# Interface mutations in a minibinder against a VapB45-like domain

The starting design is a 90-residue helical minibinder directed at the putative antitoxin VapB45-like DNA-binding HTH domain-containing protein. All structures and binding changes described here are computed, not measured.

Target: MTAHEFDMRRVPLYSVAEAARIVGTPSSTLRNWAHGSVYKGLDGNQHVAEALITTTGAGRGPVIPFVGLGEAYVRAAFRAAGVPMQRIRPALARLEKEFGLHQALARERLLTDGAEVLYRYSVEDTPELGELVVVRNGQGVFNEVVEQYLKTITYRDGLVAAIELPQFAPRVVVNPTQNFGQPTHSATGVPIHAIQGRLAAGEPAGEVGADYGISVADVLALAA

Starting design: DEEEEIEEKIKRVRKRIKKLEKEIEELKEENGPEEAEKLLRFMKLMLKFIEKIKDKKERYKQLKKFANKLEIYLKEMKEFFKEKKEKEER

Co-folded model of the target and the binder:
Amino acid sequence: MTAHEFDMRRVPLYSVAEAARIVGTPSSTLRNWAHGSVYKGLDGNQHVAEALITTTGAGRGPVIPFVGLGEAYVRAAFRAAGVPMQRIRPALARLEKEFGLHQALARERLLTDGAEVLYRYSVEDTPELGELVVVRNGQGVFNEVVEQYLKTITYRDGLVAAIELPQFAPRVVVNPTQNFGQPTHSATGVPIHAIQGRLAAGEPAGEVGADYGISVADVLALAA
Amino acid sequence: DEEEEIEEKIKRVRKRIKKLEKEIEELKEENGPEEAEKLLRFMKLMLKFIEKIKDKKERYKQLKKFANKLEIYLKEMKEFFKEKKEKEER
């Protein structure tokens, strides 16, 4: 089958705080996705929610690899479509069963098969998952909110390889092979945290742009 | 004095990064030359962008984060190639 090669997508690259910032979700939400949680239900009883994204490593360093960031990005798409975490867990289990693969949210098969699997599941078992999908020509497809996230993902060998971040007017890409997976201005390779840090420290946008070969308009857009 | 303290911190983290560079060069010579070469290019490019930061406190902050991530990445790469070599020798 596949030869074992060093895969930068599985190296722990992100803290919870960094991943949350990149994905655009609250840090507490991403912490729950990464580590699971214990919560008190409306019935007054304690419940355990297991971790929902891939983590690696232990201790004080970053624990989230790029694969886990990709899972979080898709989960953020589902959250943006209005589906709460409690409804997402059985959906993930169904997707993994149907794909026969772990990390289903980071897999290219999500694009080809995922909407139909979730559509069938919503009709048969869990109607709330219907918020993720619409029916077109008798087929389940992801709704527009989810689709806009998924269109920004690039896959290699069936697994997430890069994510374009649509909130920036210039093209910004997260790729584990660039800048340790930190968001990067695609045209120049400059990590946006260098631009943001220089502006926050009071350097004029014109000087920052001249140093990196980036227009003033793009420098200002990348600082947002 | 705070200015001198930051300068000393920057000197120390630059020495730390230089040591990590030497470790990557050693890895390039023995175990994973393509992966080590990519990491050296990443390192040089990241340093180029970070070293242009004029504010010393901000430059130190980003150099330190960079050194921490580089060290973790290198550790993972070394572990991977050590395990690969052991499997090939069985």

Binder helix 2 lies against target residues Q178–F180, G189–P191 and Y212, and the following loop meets target R198, A201 and E203. Helix 3 runs from target H193 past F180 to the target's N-terminal segment. Each candidate mutates the incumbent, the best design so far, and is compared with it.

## Helix 2 and the adjoining loop

The first candidate is M46E/F49V. Binder M46 rests on target N179 and P191, while F49 covers G189–P191 and Y212. The model marks this as probably a much worse binder. E46 only grazes the target and V49 misses G189, suggesting that a carboxylate and a short side chain cover this surface poorly.

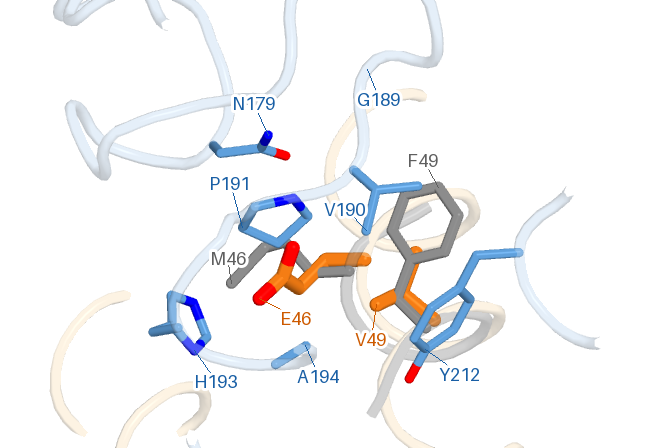
F49V and M46E near target N179, G189–P191 and Y212, with old side chains gray, new ones orange and target residues blue. In every panel, a dashed line is a polar contact in that particular model; the discussion ignores those that don't recur across predictions.

M46W/F49L/Q62M changes the same pair plus Q62, which hydrogen-bonds to target H193. Predicted affinity is compromised. Both W46 and L49 lose target P191, and L49 also loses G189. M62 touches A194 but cannot replace the amide's hydrogen bonds, so packing and polar losses may both contribute.

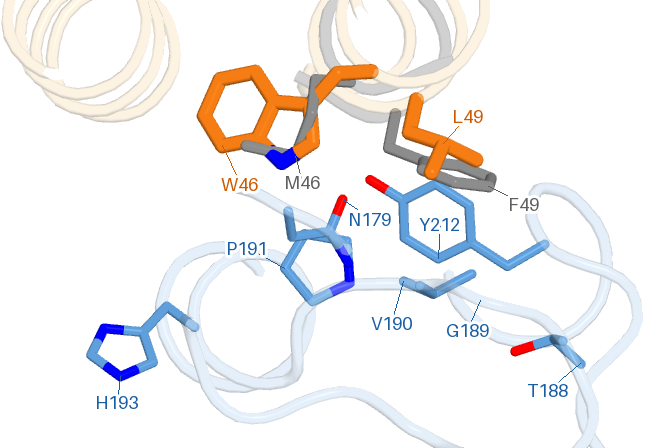
F49L and M46W beside target N179, G189–P191 and Y212.

F49Y/K52V/I53L alters the ring over target P191, a lysine touching target D211 and Y212, and an isoleucine against target R198. Relative to the incumbent, it is predicted to bind far more poorly. Y49 keeps the ring's packing, but backbone hydrogen bonds vanish between position 49 and target Y212, 52 and R198, and 62 and H193. The binder may sit differently.

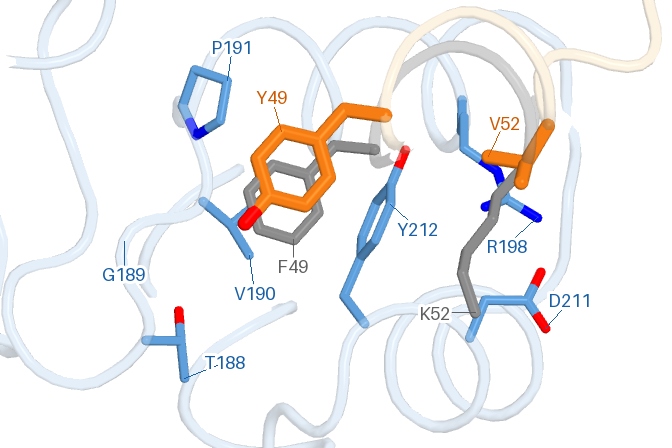
F49Y and K52V with target P191, R198, D211 and Y212.

I53H/F80L replaces the contact with target R198 and a distant ring lying on target H4, E5 and F6. The prediction is a much worse binder. No reliable placement emerges, so contacts cannot show which mutation matters.

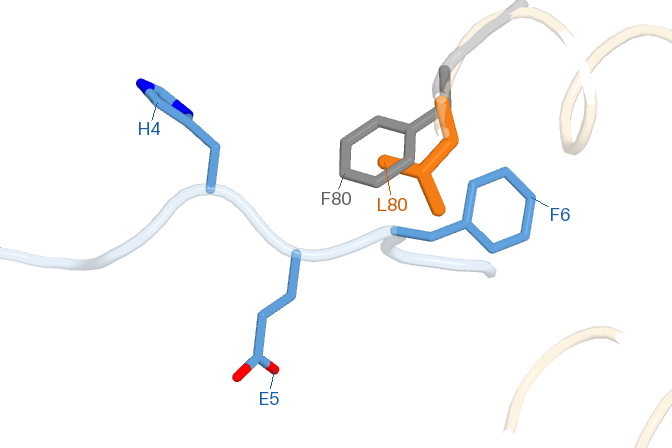
F80L, overlaid on the incumbent's pose, beside target H4, E5 and F6.

In F42W/F49L/K54A, the original residues touch target Q178, the P191 patch, and E203 and E207, respectively. Computed affinity is severely compromised. W42 gains a hydrogen bond to the backbone of target T177, but L49 again misses G189 and P191, and A54 gives up the E207 salt bridge. Binder Q62 also loses some contact with H193, and together the losses apparently outweigh the gain.

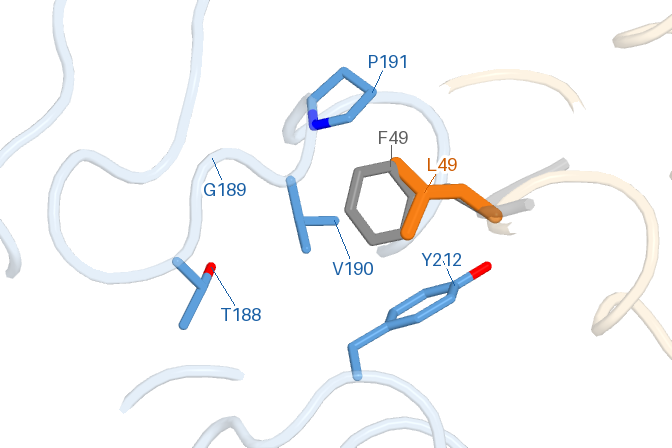
F49L against target G189–P191 and Y212.

F49R/I53Y revisits the residues on target P191 and R198. It is expected to bind far less well than the incumbent. R49 hydrogen-bonds to target N179 and G189, and Y53 reaches A194. However, the binder loses its E207 salt bridge, G197 contact and bond to the H193 backbone, perhaps because the longer side chains displace their neighbors.

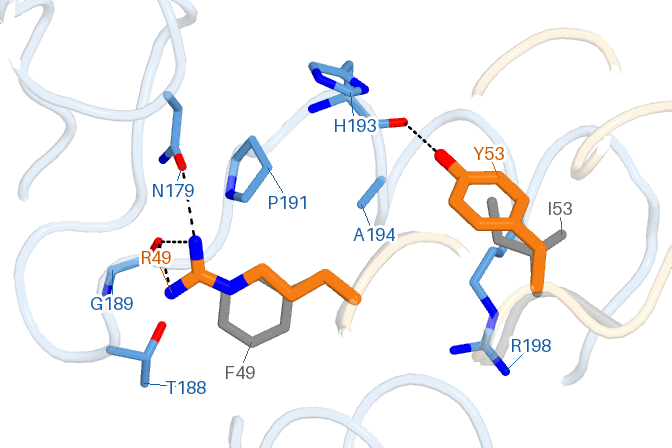
F49R and I53Y among target N179, G189, P191, A194 and R198.

## Helix 3 and the P191 patch

Y73R/E76A/F80Q changes three binder residues that together cover target H4–F6, M8, V11–L13 and F180. The model indicates a much worse binder. Its position on the target is unresolved, though trading two rings for polar groups plausibly sacrifices hydrophobic packing.

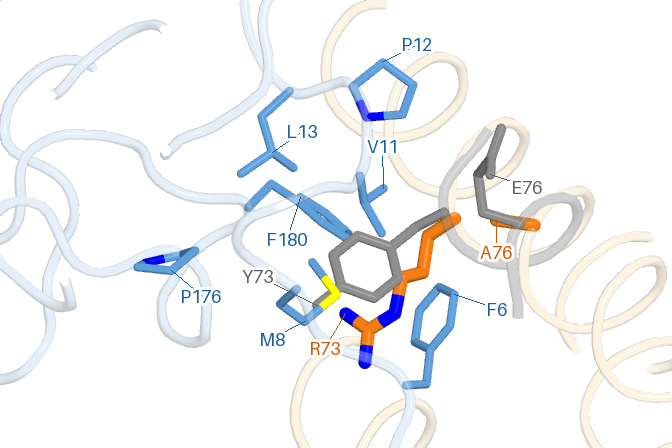
Y73R and E76A near target F6, M8, V11–L13 and F180.

F49K/K54L/F81W alters the ring on target P191, the lysine paired with target E207, and F81, which has no consistent target contact. Predicted affinity drops sharply. The model finds no dependable binding mode; burying lysine on a largely nonpolar patch is one possible cost.

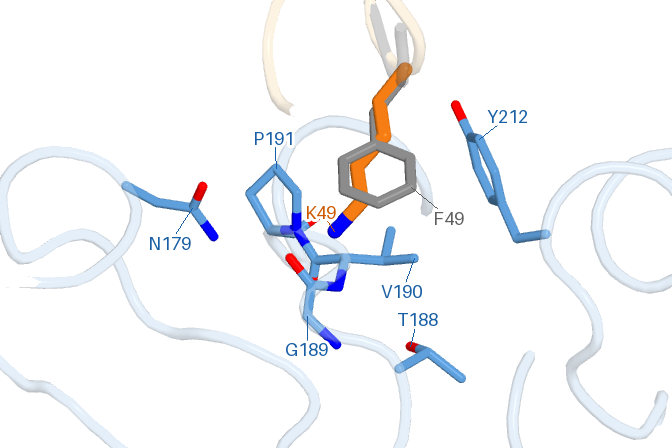
F49K, superimposed on the incumbent's pose, by target G189–P191 and Y212.

Q62I/Y73L removes the amide bonded to target H193 and the ring among target F6, M8, V11, L13 and F180. It is modelled as far poorer than the incumbent. The complex is too uncertain to interpret, although isoleucine has no side-chain hydrogen bonds to offer H193.

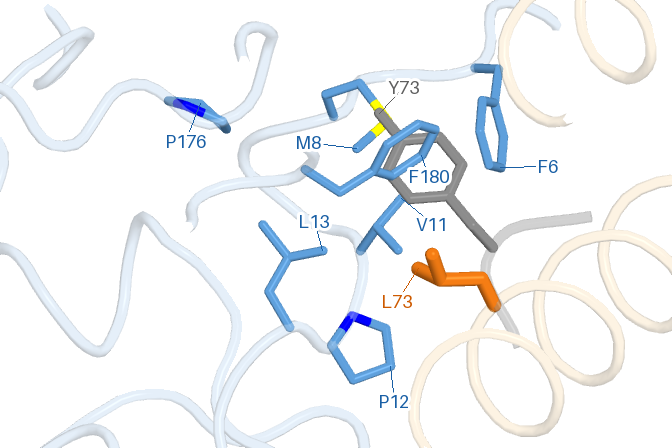
Y73L with target F6, M8, V11, L13 and F180.

Y73I/M77L changes the same tyrosine and a methionine touching target F6. This is predicted to be a much worse binder. I73 retains target M8, L13 and F180 but not F6 or V11, while L77 still meets F6. Elsewhere, the Q178 contact and one H193 hydrogen bond disappear, and binder K65 approaches the like-charged target R21. The penalty may arise from these wider shifts.

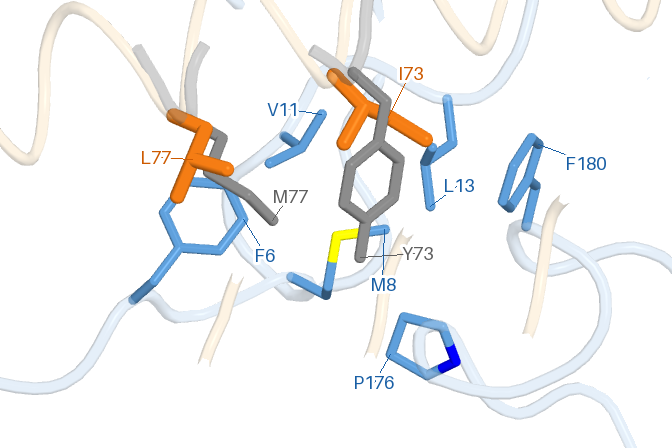
Y73I and M77L facing target F6, M8, L13 and F180.

E58D/F80Y shortens a glutamate touching target G197 and adds a hydroxyl to the ring on target H4–F6. Modelled affinity is heavily compromised. Despite the conservative chemistry, no trustworthy pose remains to explain the result.

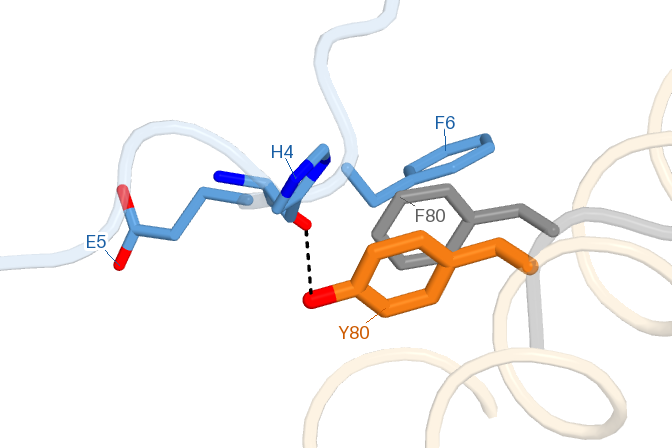
F80Y next to target H4, E5 and F6.

F66H/M77G replaces the binder residues resting on target F180 and F6, respectively. Compared with the incumbent, binding is expected to be far weaker. The placement is uncertain, but histidine is more polar than phenylalanine, and glycine removes a side chain and tends to destabilize helices.

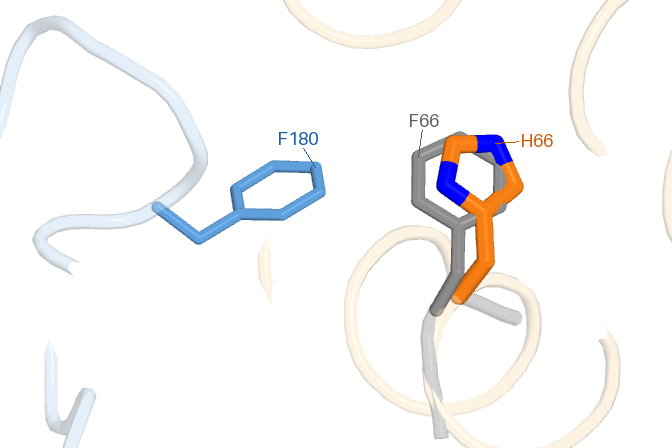
F66H, laid onto the incumbent's pose, beside target F180.

In K69E/E76D/F80A, the original lysine bonds to target E18 and the L13 backbone, the glutamate touches V11 and P12, and the ring covers H4–F6. The model again points to a much worse binder. It yields no convincing pose, though E69 would probably repel target E18 and A80 would cover little surface.

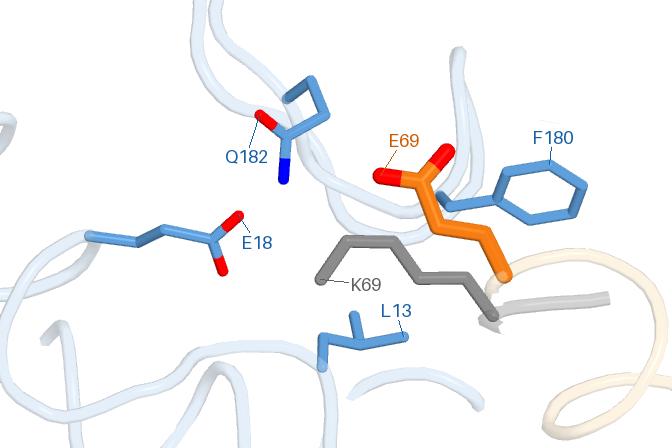
K69E near target L13, E18 and F180.

## Around target F180

F42V/N68E mutates a ring touching target Q178 and an asparagine with no stable target contact. Predicted affinity improves, and this candidate becomes the incumbent. V42 now meets target F180, as does binder M46, while I72 gains target P12. E68 forms no lasting contact. The smaller valine may let helix 2 settle against F180, but an indirect effect of E68 cannot be excluded.

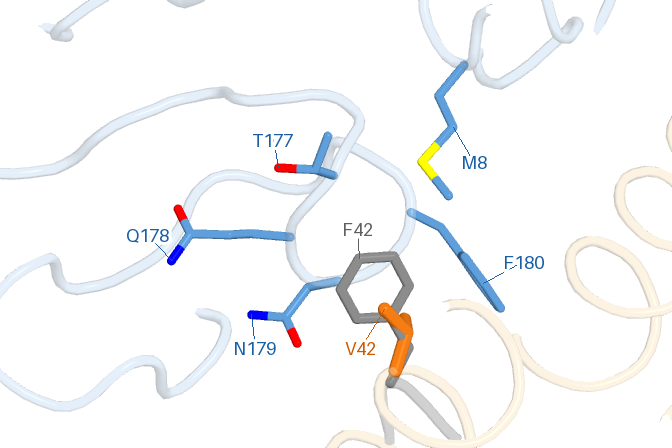
F42V with target Q178, N179 and F180.

L70A/I72N/Y73I is built on F42V/N68E. Here L70 touches target F180, I72 touches target P12 and P62, and Y73 spans target F6, M8, V11 and F180. Relative to the incumbent, it is predicted to bind better, and it is carried forward. A70 keeps F180, N72 hydrogen-bonds to the P12 backbone, and I73 meets M8, L13 and F180. Binder M43 gains F180 and F81 gains F6, although E76 loses F6. Smaller side chains may allow closer packing. Since I73 made the same contacts in Y73I/M77L, its value probably depends on the accompanying mutations.

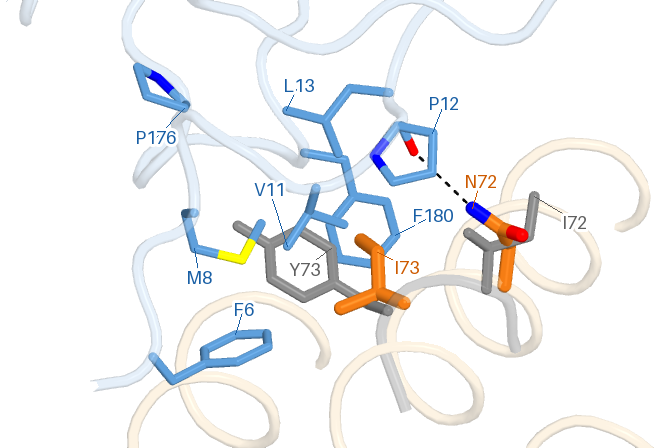
Y73I and I72N among target M8, P12, L13 and F180.

M46L/F80S changes residues that now touch target N179 and F180, and target E5 and F6, respectively. It is predicted to be a much worse binder, so the incumbent stands. No credible pose is obtained; serine's inability to cover F6 as a ring does is one possible cause.

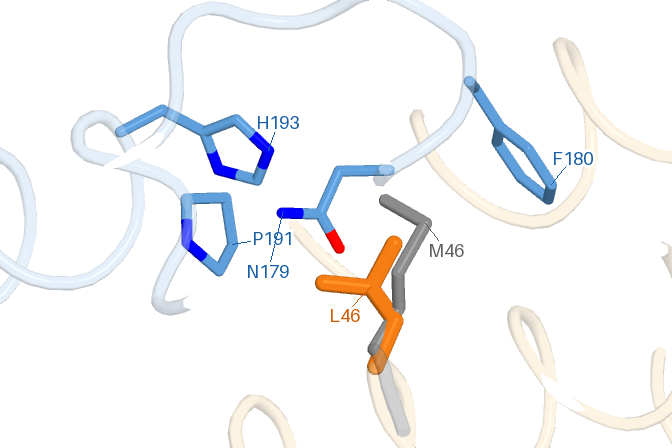
M46L, overlaid on the incumbent's pose, near target N179, F180 and P191.

## What the target favors

The best design carries F42V/N68E/L70A/I72N/Y73I. It is predicted to bind better than the starting design, with a confidently modelled interface.

Final design: DEEEEIEEKIKRVRKRIKKLEKEIEELKEENGPEEAEKLLRVMKLMLKFIEKIKDKKERYKQLKKFAEKAENILKEMKEFFKEKKEKEER

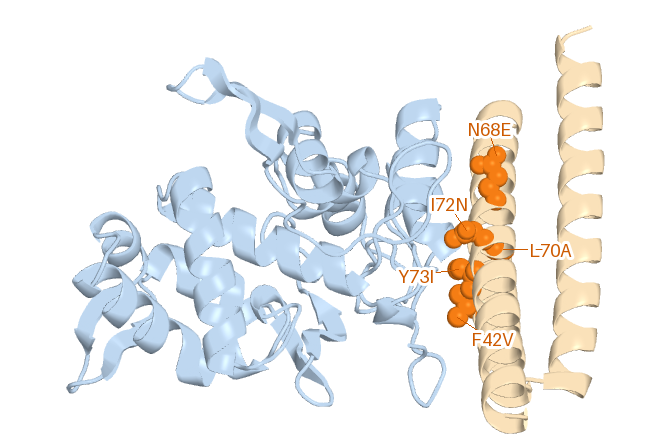
The final complex, with the target pale blue, the binder pale orange and side chains differing from the start as orange spheres.

The predictions favor a close, largely nonpolar enclosure of target F180, formed by binder L39, V42, M43, M46, F66, A70 and I73 together with K69. Compact side chains at 42, 70 and 73 suit it in the combinations retained.

On either side, they favor phenylalanine at binder position 49, over target G189–P191 and Y212, and at 80, against target E5 and F6. Every candidate replacing either ring fares worse, even with tyrosine, although none changes it alone. The favored polar contacts pair binder Q62 with target H193, K69 with target E18 and the L13 backbone, and N72 with the target P12 backbone. Binder K52–D55 hold the edge along target R198, A201 and E203.

The modelled results argue against charge at 46, 49 or 73, charge reversal at 69, nonpolar residues at 62 and glycine at 77. They also caution against adding a local contact at the expense of those already spread along the interface.